The target is a YozE SAM-like domain-containing protein from Lactobacillus.

Target sequence: MSFYEWVNTLEPLNTPEGDLVEDIQRDSNFPVEIDSWVALSTYLPDDDLIQEPAKNLFDAYLEQTQHHTE

Starting nanobody, numbered sequentially along its chain: DVQLVESGGGLVQPGGSLRLSCAASGFTDDKYYMGWFRQAPGKEREFIGAIRWDGSRVYYEVSEKGRFTISRDNSKNTLYLQMNSLRPEDTAVYYCAAIKFRYRRSYPDYWGQGTLVTVSS

A model of the two together, with the target as the first chain:
């Protein structure tokens, strides 16, 4: 399951991470091939208001979709 | 056509208050963050804050929180910026903007023409 597909399964919560989820769900031009934190971080603005919730979201993706080896 | 028209700018003394308004029209999609930016002479345009289309959350640039309040009239597509405790460094042209995605706020989809705020003795 790709990051984009996984994000589209989520319910946007009333949090900064949830707002990012909703923005991605609404963005028909979001890069569907993003599969690493480096790729996501590079696509998004270099701004802590965006980068911090994006990191939290991507870490949750990796944990939930078994991209970690643990 | 989408239009954003700011009003309420003017001359104010230090310590004073102003409320700016932004009239929005022509939107076919109601899912835009509505935001305020400003540009002081010789400086780059800077983000002040933005409100979600349903009013549920306001994002403020850290340096401006506490003195500025963003609000919206849901029934009239009007955005407000309440500015309190104004200082000479707040002198700038203030812009209303429509932002489809929070991660693209450096390039808002639509801009207003700007309204000048001058804070001087």
């Amino acid at each position: 399951m790709s990051f984009y597909e996984w994000v589209n399964t989520l319910e946007p919560l009333n949090t900064p991470e949830g707002d990012l989820v909703e923005d991605i769900q609404r963005d028909s031009n979001f890069p569907v091939e993003i599969d690493s934190w480096v790729a996501l971080s590079t696509y998004l603005p270099d701004d802590d208001l965006i980068q911090e919730p994006a990191k939290n979201l991507f870490d949750a993706y990796l944990e939930q979709t078994q991209h970690h080896t643990e | 056509d989408v239009q954003l028209v700011e009003s309420g700018g003017g001359l104010v003394q230090p310590g004073g208050s102003l409320r700016l308004s932004c009239a929005a029209s022509g939107f076919t999609d109601d899912k835009y963050y509505m935001g305020w930016f400003r540009q002081a002479p010789g400086k780059e345009r800077e983000f002040i804050g933005a409100i979600r289309w349903d009013g549920s959350r306001v994002y403020y640039e850290v340096s401006e929180k506490g003195r500025f309040t963003i609000s919206r009239d849901n029934s009239k597509n009007t955005l407000y910026l309440q500015m309190n405790s104004l200082r000479p460094e707040d002198t700038a042209v203030y812009y209303c903007a429509a932002i489809k995605f929070r991660y693209r706020r450096s390039y808002p989809d639509y801009w207003g023409q700007g309204t000048l705020v001058t804070v001087s003795s």

Nothing here has been measured in a laboratory: all structures and effects on binding are computed predictions.

## Trial 1: F101Y

What does F101Y do in the binder's CDR3?

The variant is predicted to bind more weakly than the starting design, which remains the incumbent. F101 lies against the target's D23, R26 and D27. Tyrosine adds only a hydroxyl, which may be hard to accommodate there, but the variant has no reliable pose to confirm this.

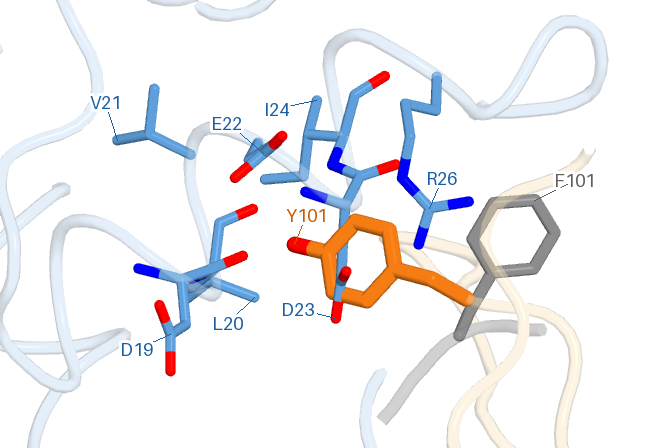
F101Y laid onto the earlier design's pose, with the old side chain gray, the new one orange, and target residues including E22, D23 and R26 blue. Each close-up shows one of several predicted models, with close polar atoms joined by dashes; the text counts only contacts that most of the models share.

## Trial 2: F101T

How does F101T fare at the same position?

It is predicted to bind more weakly than the incumbent. Its contacts are uncertain, though a short, branched threonine probably cannot cover the target's D23, R26 and D27 as the ring does.

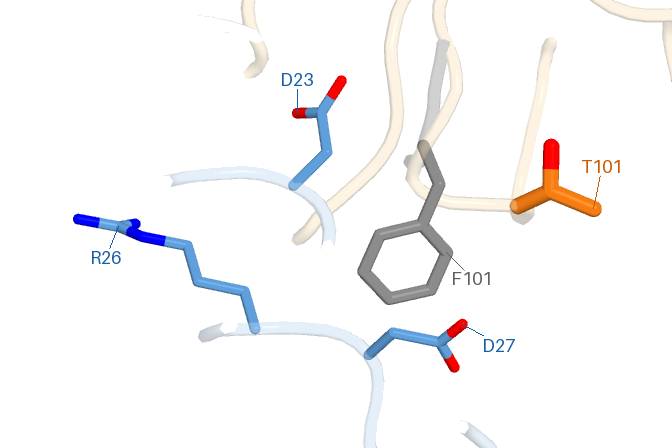
F101T beside target residues D23, R26 and D27.

## Trial 3: F101S

And if F101S puts a serine there?

Again the design is predicted to bind more weakly. No dependable structure emerges, but trading a broad nonpolar ring for a small polar group plausibly gives up the packing against the target.

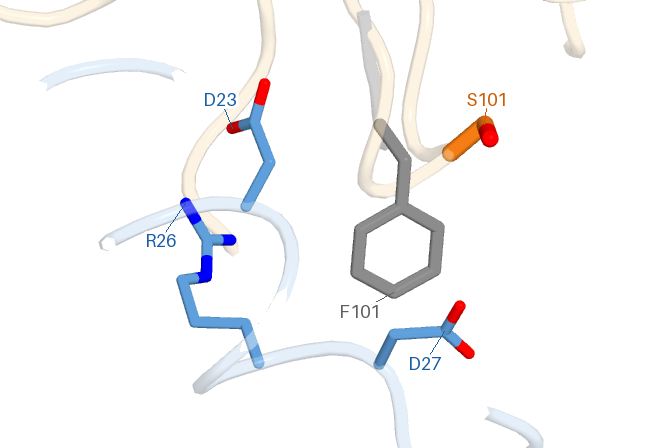
F101S with the target's D23, R26 and D27.

## Trial 4: R52S

What follows from R52S in CDR2?

With serine, the nanobody is predicted to bind more weakly. R52 forms salt bridges with D19 and E22 on a target helix. The variant's placement is unclear, but serine has neither the charge nor the reach to replace them, which is the likely cost.

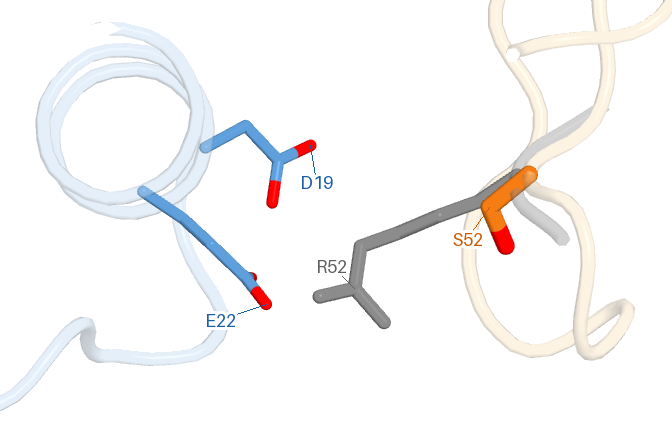
R52S laid onto the earlier pose, with target residues D19 and E22.

## Trial 5: G55T

What is the effect of G55T, also in CDR2?

This design is predicted to bind more tightly and becomes the incumbent, so G55T is carried forward. Neither glycine nor threonine makes a lasting contact with the target, so contacts do not explain the gain. Threonine might limit the loop's flexibility, though that is conjecture.

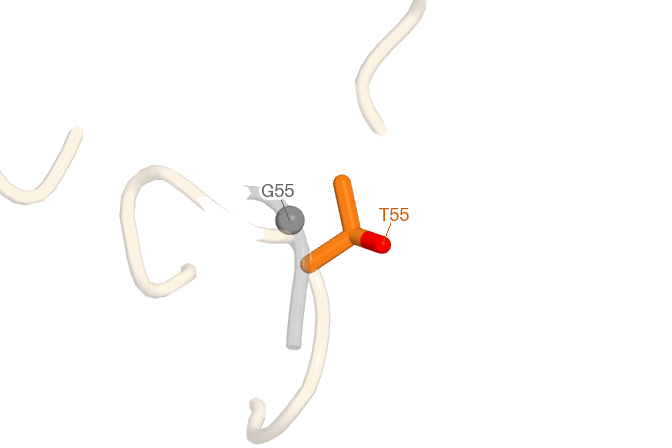
G55T, with no target residue close enough to be drawn.

## Trial 6: F101L

How does the new incumbent respond to F101L?

It is predicted to bind more weakly, and the variant cannot be placed with confidence. Leucine retains the nonpolar character of F101 but loses the flat ring resting on the target's D23, R26 and D27. Together with tyrosine, threonine and serine, this suggests that the site favors phenylalanine's particular shape.

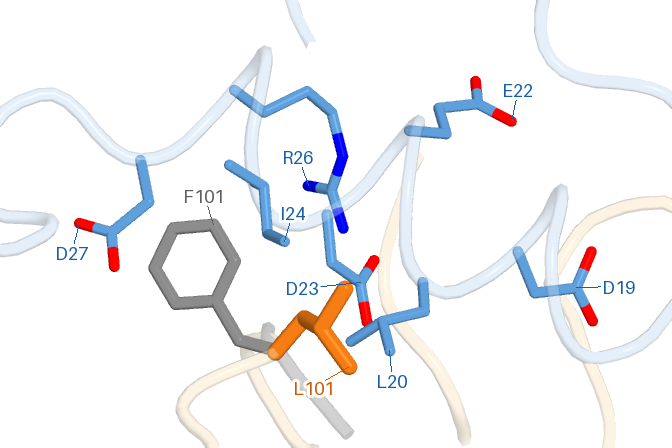
F101L laid onto the earlier pose, among target residues including D23, R26 and D27.

## Trial 7: K31R

What happens when K31R exchanges one positive residue for another in CDR1?

The arginine version is predicted to bind more weakly. In the incumbent, K31 forms a salt bridge with the target's E22, lies along R26 and hydrogen-bonds to R26 through its own backbone. The new contacts are unknown, but arginine's bulkier tip may fit poorly beside the target's arginine.

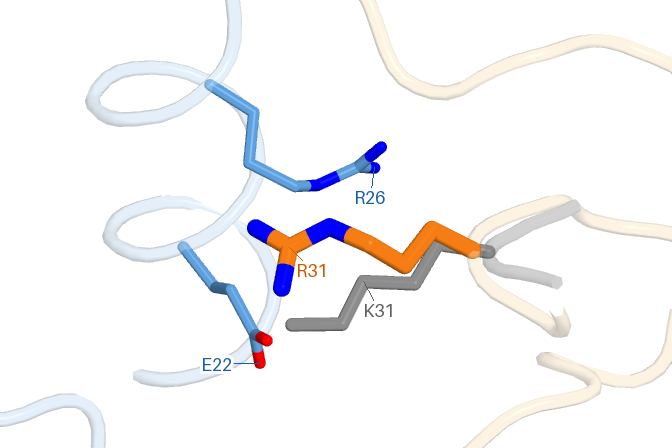
K31R overlaid on the earlier pose, with the target's E22 and R26.

## Trial 8: K100L

What does K100L change in CDR3?

The nanobody is predicted to bind far more weakly. K100 hydrogen-bonds to the target's R26 through its backbone, which leucine could also do in principle. With no trustworthy pose for the variant, the contacts leave this large loss unexplained.

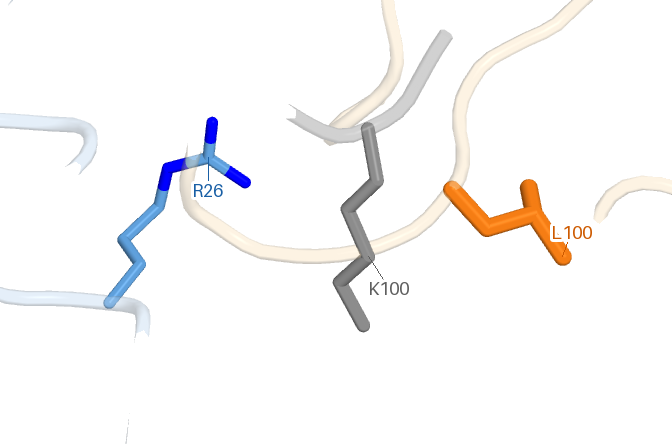
K100L laid onto the earlier pose, next to target residue R26.

## Trial 9: P108A

How does P108A, farther along CDR3, turn out?

This variant is predicted to bind more weakly, and its position on the target is unresolved. P108 has no persistent target contact to lose. Proline restricts the backbone, so it may help hold CDR3 in a useful shape.

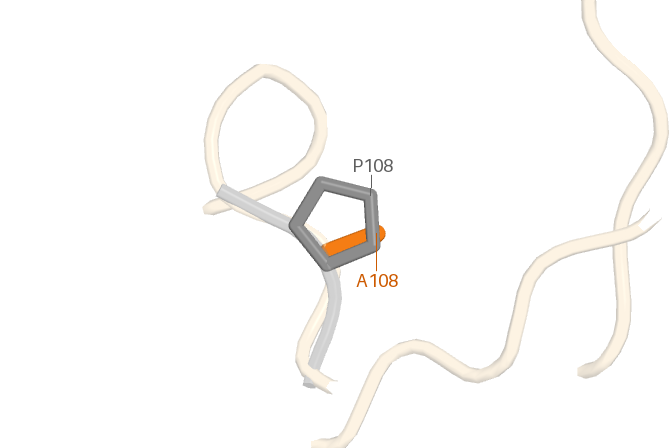
P108A, with no target residue near enough to show.

## Trial 10: S56G

What comes of S56G in CDR2?

The resulting design is predicted to bind far more weakly. S56 only grazes the target's N14, which seems too little to account for the drop, and the variant yields no reliable structure. Glycine may loosen the loop that presents the binder's R52, W53 and R57.

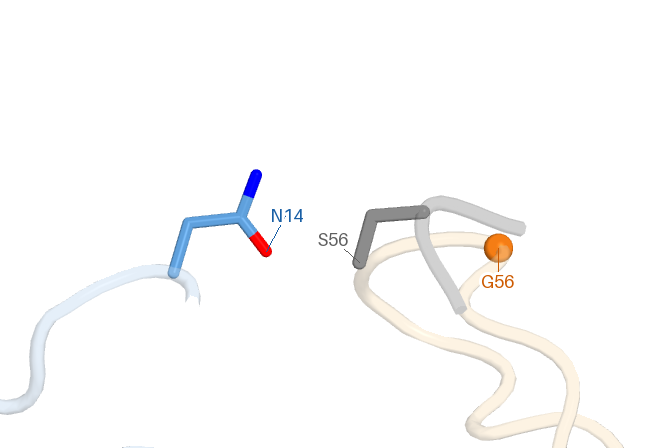
S56G overlaid on the earlier pose, near target residue N14.

## Trial 11: Y33K

What if Y33K adds a positive charge to CDR1?

The design is then predicted to bind far more weakly. In this incumbent, Y33 makes only glancing contact with the target's D19, D23 and R26, and where lysine would sit is uncertain. The ring may matter for shaping the binding surface more than those light contacts imply.

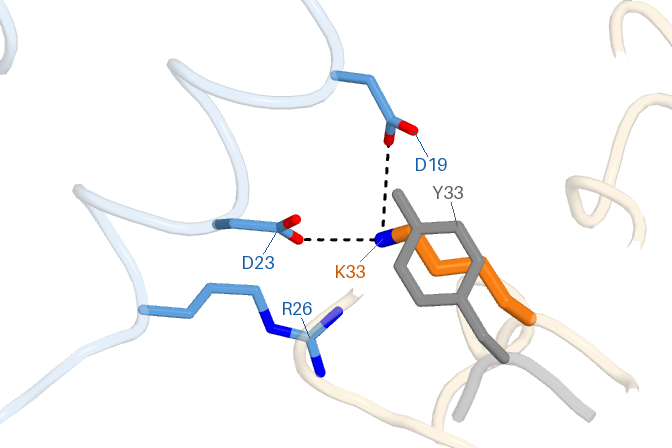
Y33K with target residues D19, D23 and R26.

## Trial 12: Y33N

How does the uncharged alternative, Y33N, compare with the incumbent?

It too is predicted to bind far more weakly, with no settled pose. Asparagine can form hydrogen bonds, but it probably cannot fill the space tyrosine occupies near the target's D19, D23 and R26.

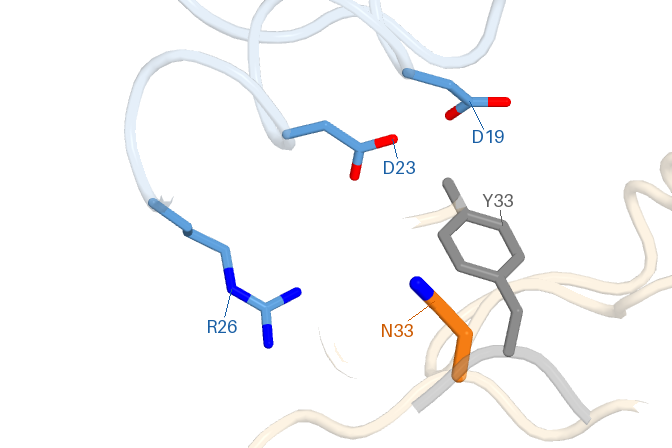
Y33N beside the target's D19, D23 and R26.

## Trial 13: Y59K

What does Y59K do in CDR2?

With lysine here, the nanobody is predicted to bind far more weakly. Y59 rests against the target's P16 and hydrogen-bonds to D19. Lysine could in principle pair with D19, but no credible pose shows it doing so. A flexible chain is probably a poor substitute for a ring that both packs and positions a hydroxyl.

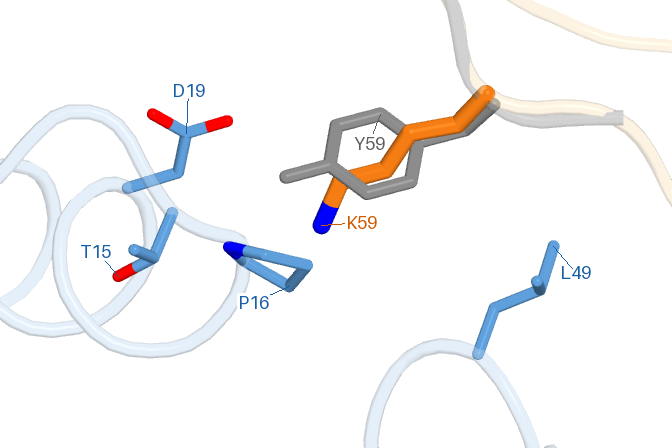
Y59K laid onto the earlier pose, with target residues T15, P16, D19 and L49.

## Trial 14: R102L

What happens with R102L in CDR3?

The design is predicted to bind far more tightly and becomes the incumbent, now carrying G55T+R102L. R102 hydrogen-bonds to the backbone of the target's P16 and L49. Leucine gives up those bonds while keeping the packing against I50 and the bond from its own backbone to D23.

Elsewhere, the binder's Y33 gains a hydrogen bond and close contact with the target's D23, and its R52 settles against D19. A plausible reading is that leucine suits the nonpolar surface at I50, avoids the cost of partly burying a charge and lets its neighbors sit closer.

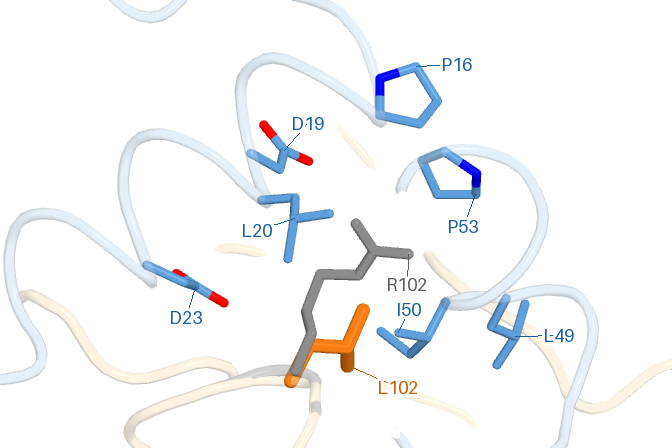
R102L among target residues including P16, D23, L49 and I50.

## Trial 15: R104S

What about R104S, at another CDR3 arginine?

This variant is predicted to bind more weakly than the incumbent. R104 makes a salt bridge with the target's D27 and a hydrogen bond with Y43, and serine keeps neither. The binder's W53 also loses its packing against the target's E22 and R26. New contacts, including a salt bridge from binder R52 to target D23, apparently do not compensate.

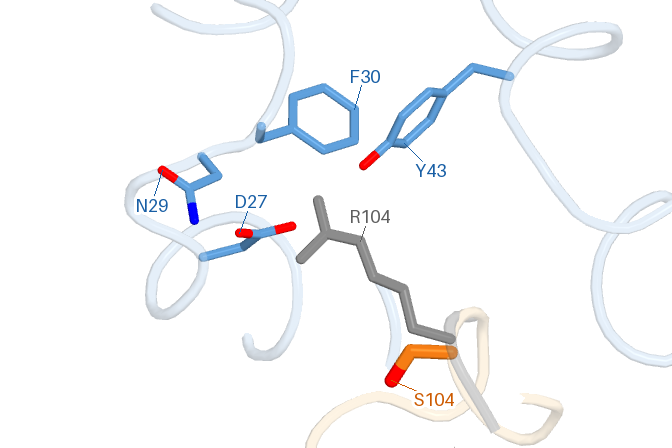
R104S with target residues D27, N29, F30 and Y43.

## Trial 16: Y59N

How does Y59N affect the incumbent?

The edited nanobody is predicted to bind far more weakly. Y59 now lies against the target's L49 while hydrogen-bonding to D19, whereas asparagine holds no stable contact. The binder's R52 also loses its packing against D19. As with lysine, the loss points to a need for tyrosine's ring and hydroxyl together.

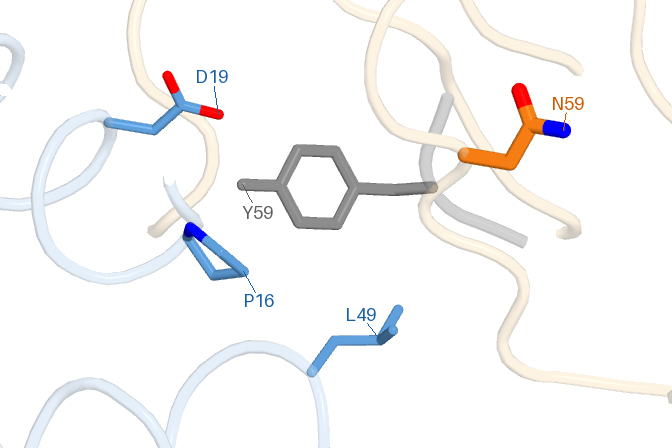
Y59N with the target's P16, D19 and L49.

## Trial 17: K100L

What does K100L do now that the binder carries L102?

Once more, the design is predicted to bind far more weakly. The backbone hydrogen bond to the target's R26 disappears, and leucine merely brushes D23. The binder's K31 loses its own backbone bond to R26, and W53 comes away from the target's E22 and R26. Although binder D29 gains a salt bridge to R26, the pattern suggests that K100 helps organize the loops around that residue.

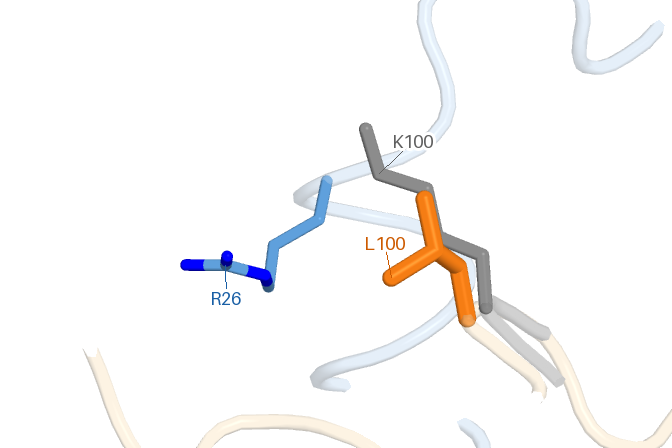
K100L beside target residue R26.

## Trial 18: Y33H

What results when Y33H puts a different ring in CDR1?

The histidine variant is predicted to bind far more weakly. It keeps a hydrogen bond to the target's D23 but loses tyrosine's packing there. Despite some new contacts elsewhere, the binder's F47, W53 and L102 lose their hold on the target's L49, R26 and I50, respectively. The larger ring seems to support the surrounding fit.

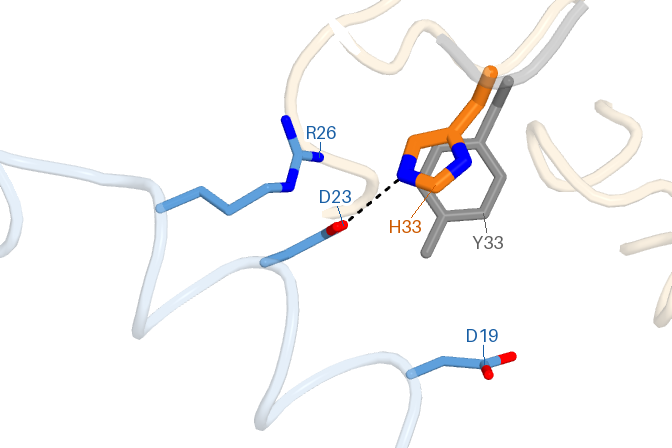
Y33H with target residues D19, D23 and R26.

## Trial 19: Y33K

How does Y33K fare alongside L102?

Here too it is predicted to bind far more weakly. Lysine replaces tyrosine's hydrogen bond and packing at the target's D23 with salt bridges to D19 and D23, but brings its charge close to the positive R26. The binder's K31 also loses its salt bridge to the target's E22 and its packing against R26. Repulsion may contribute, though the asparagine and histidine results suggest that losing tyrosine is itself costly.

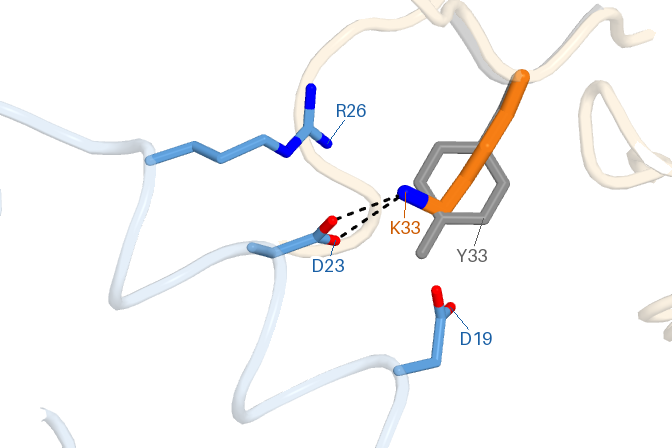
Y33K near the target's D19, D23 and R26.

## What the target favors

Which design comes out best?

G55T+R102L does. It is predicted to bind far more tightly than the starting design, and its interface is modelled with confidence.

Final sequence: DVQLVESGGGLVQPGGSLRLSCAASGFTDDKYYMGWFRQAPGKEREFIGAIRWDTSRVYYEVSEKGRFTISRDNSKNTLYLQMNSLRPEDTAVYYCAAIKFLYRRSYPDYWGQGTLVTVSS

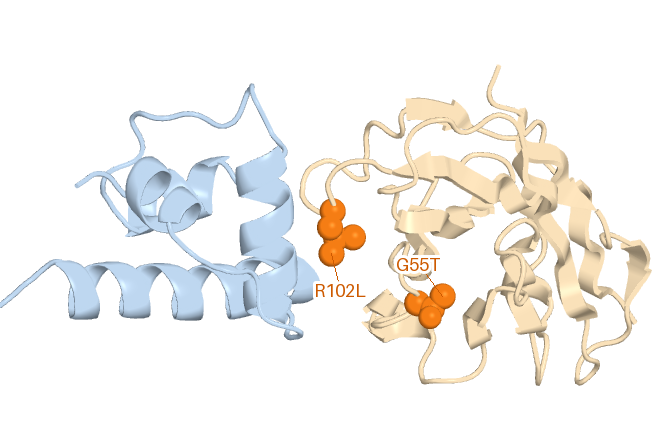
The whole final complex, with the target pale blue, the binder pale orange and the side chains changed by G55T+R102L as orange spheres.

What do the predictions favor in a binder for this target?

They favor positive side chains placed to meet its acidic residues: binder R52 at D19 and E22, R57 at D19, K31 at E22, R104 at D27 and R105 at D47. The target's R26 is held by the backbones of binder K31 and K100, and lysine is preferred to the replacement tried at each.

They also favor specific aromatic rings: binder Y33 at the target's D23, Y59 at D19 and L49, and F101 across D23, R26 and D27. The binder's W53 covers E22 and R26, while its Y103 nestles among target residues including L20, I24, F30 and L44. The roles of W53, Y103, R57 and R105 rest on modelled contacts alone, since no trial edits them.

In the binder, leucine is favored over arginine at 102, against the target's I50, and threonine over glycine at 55. The predictions argue against replacing Y33, Y59 or F101, shortening R52 or R104 to serine, or making positions 56 and 108 more flexible. Even on this acidic surface, they do not favor trading a well-placed tyrosine for another positive charge.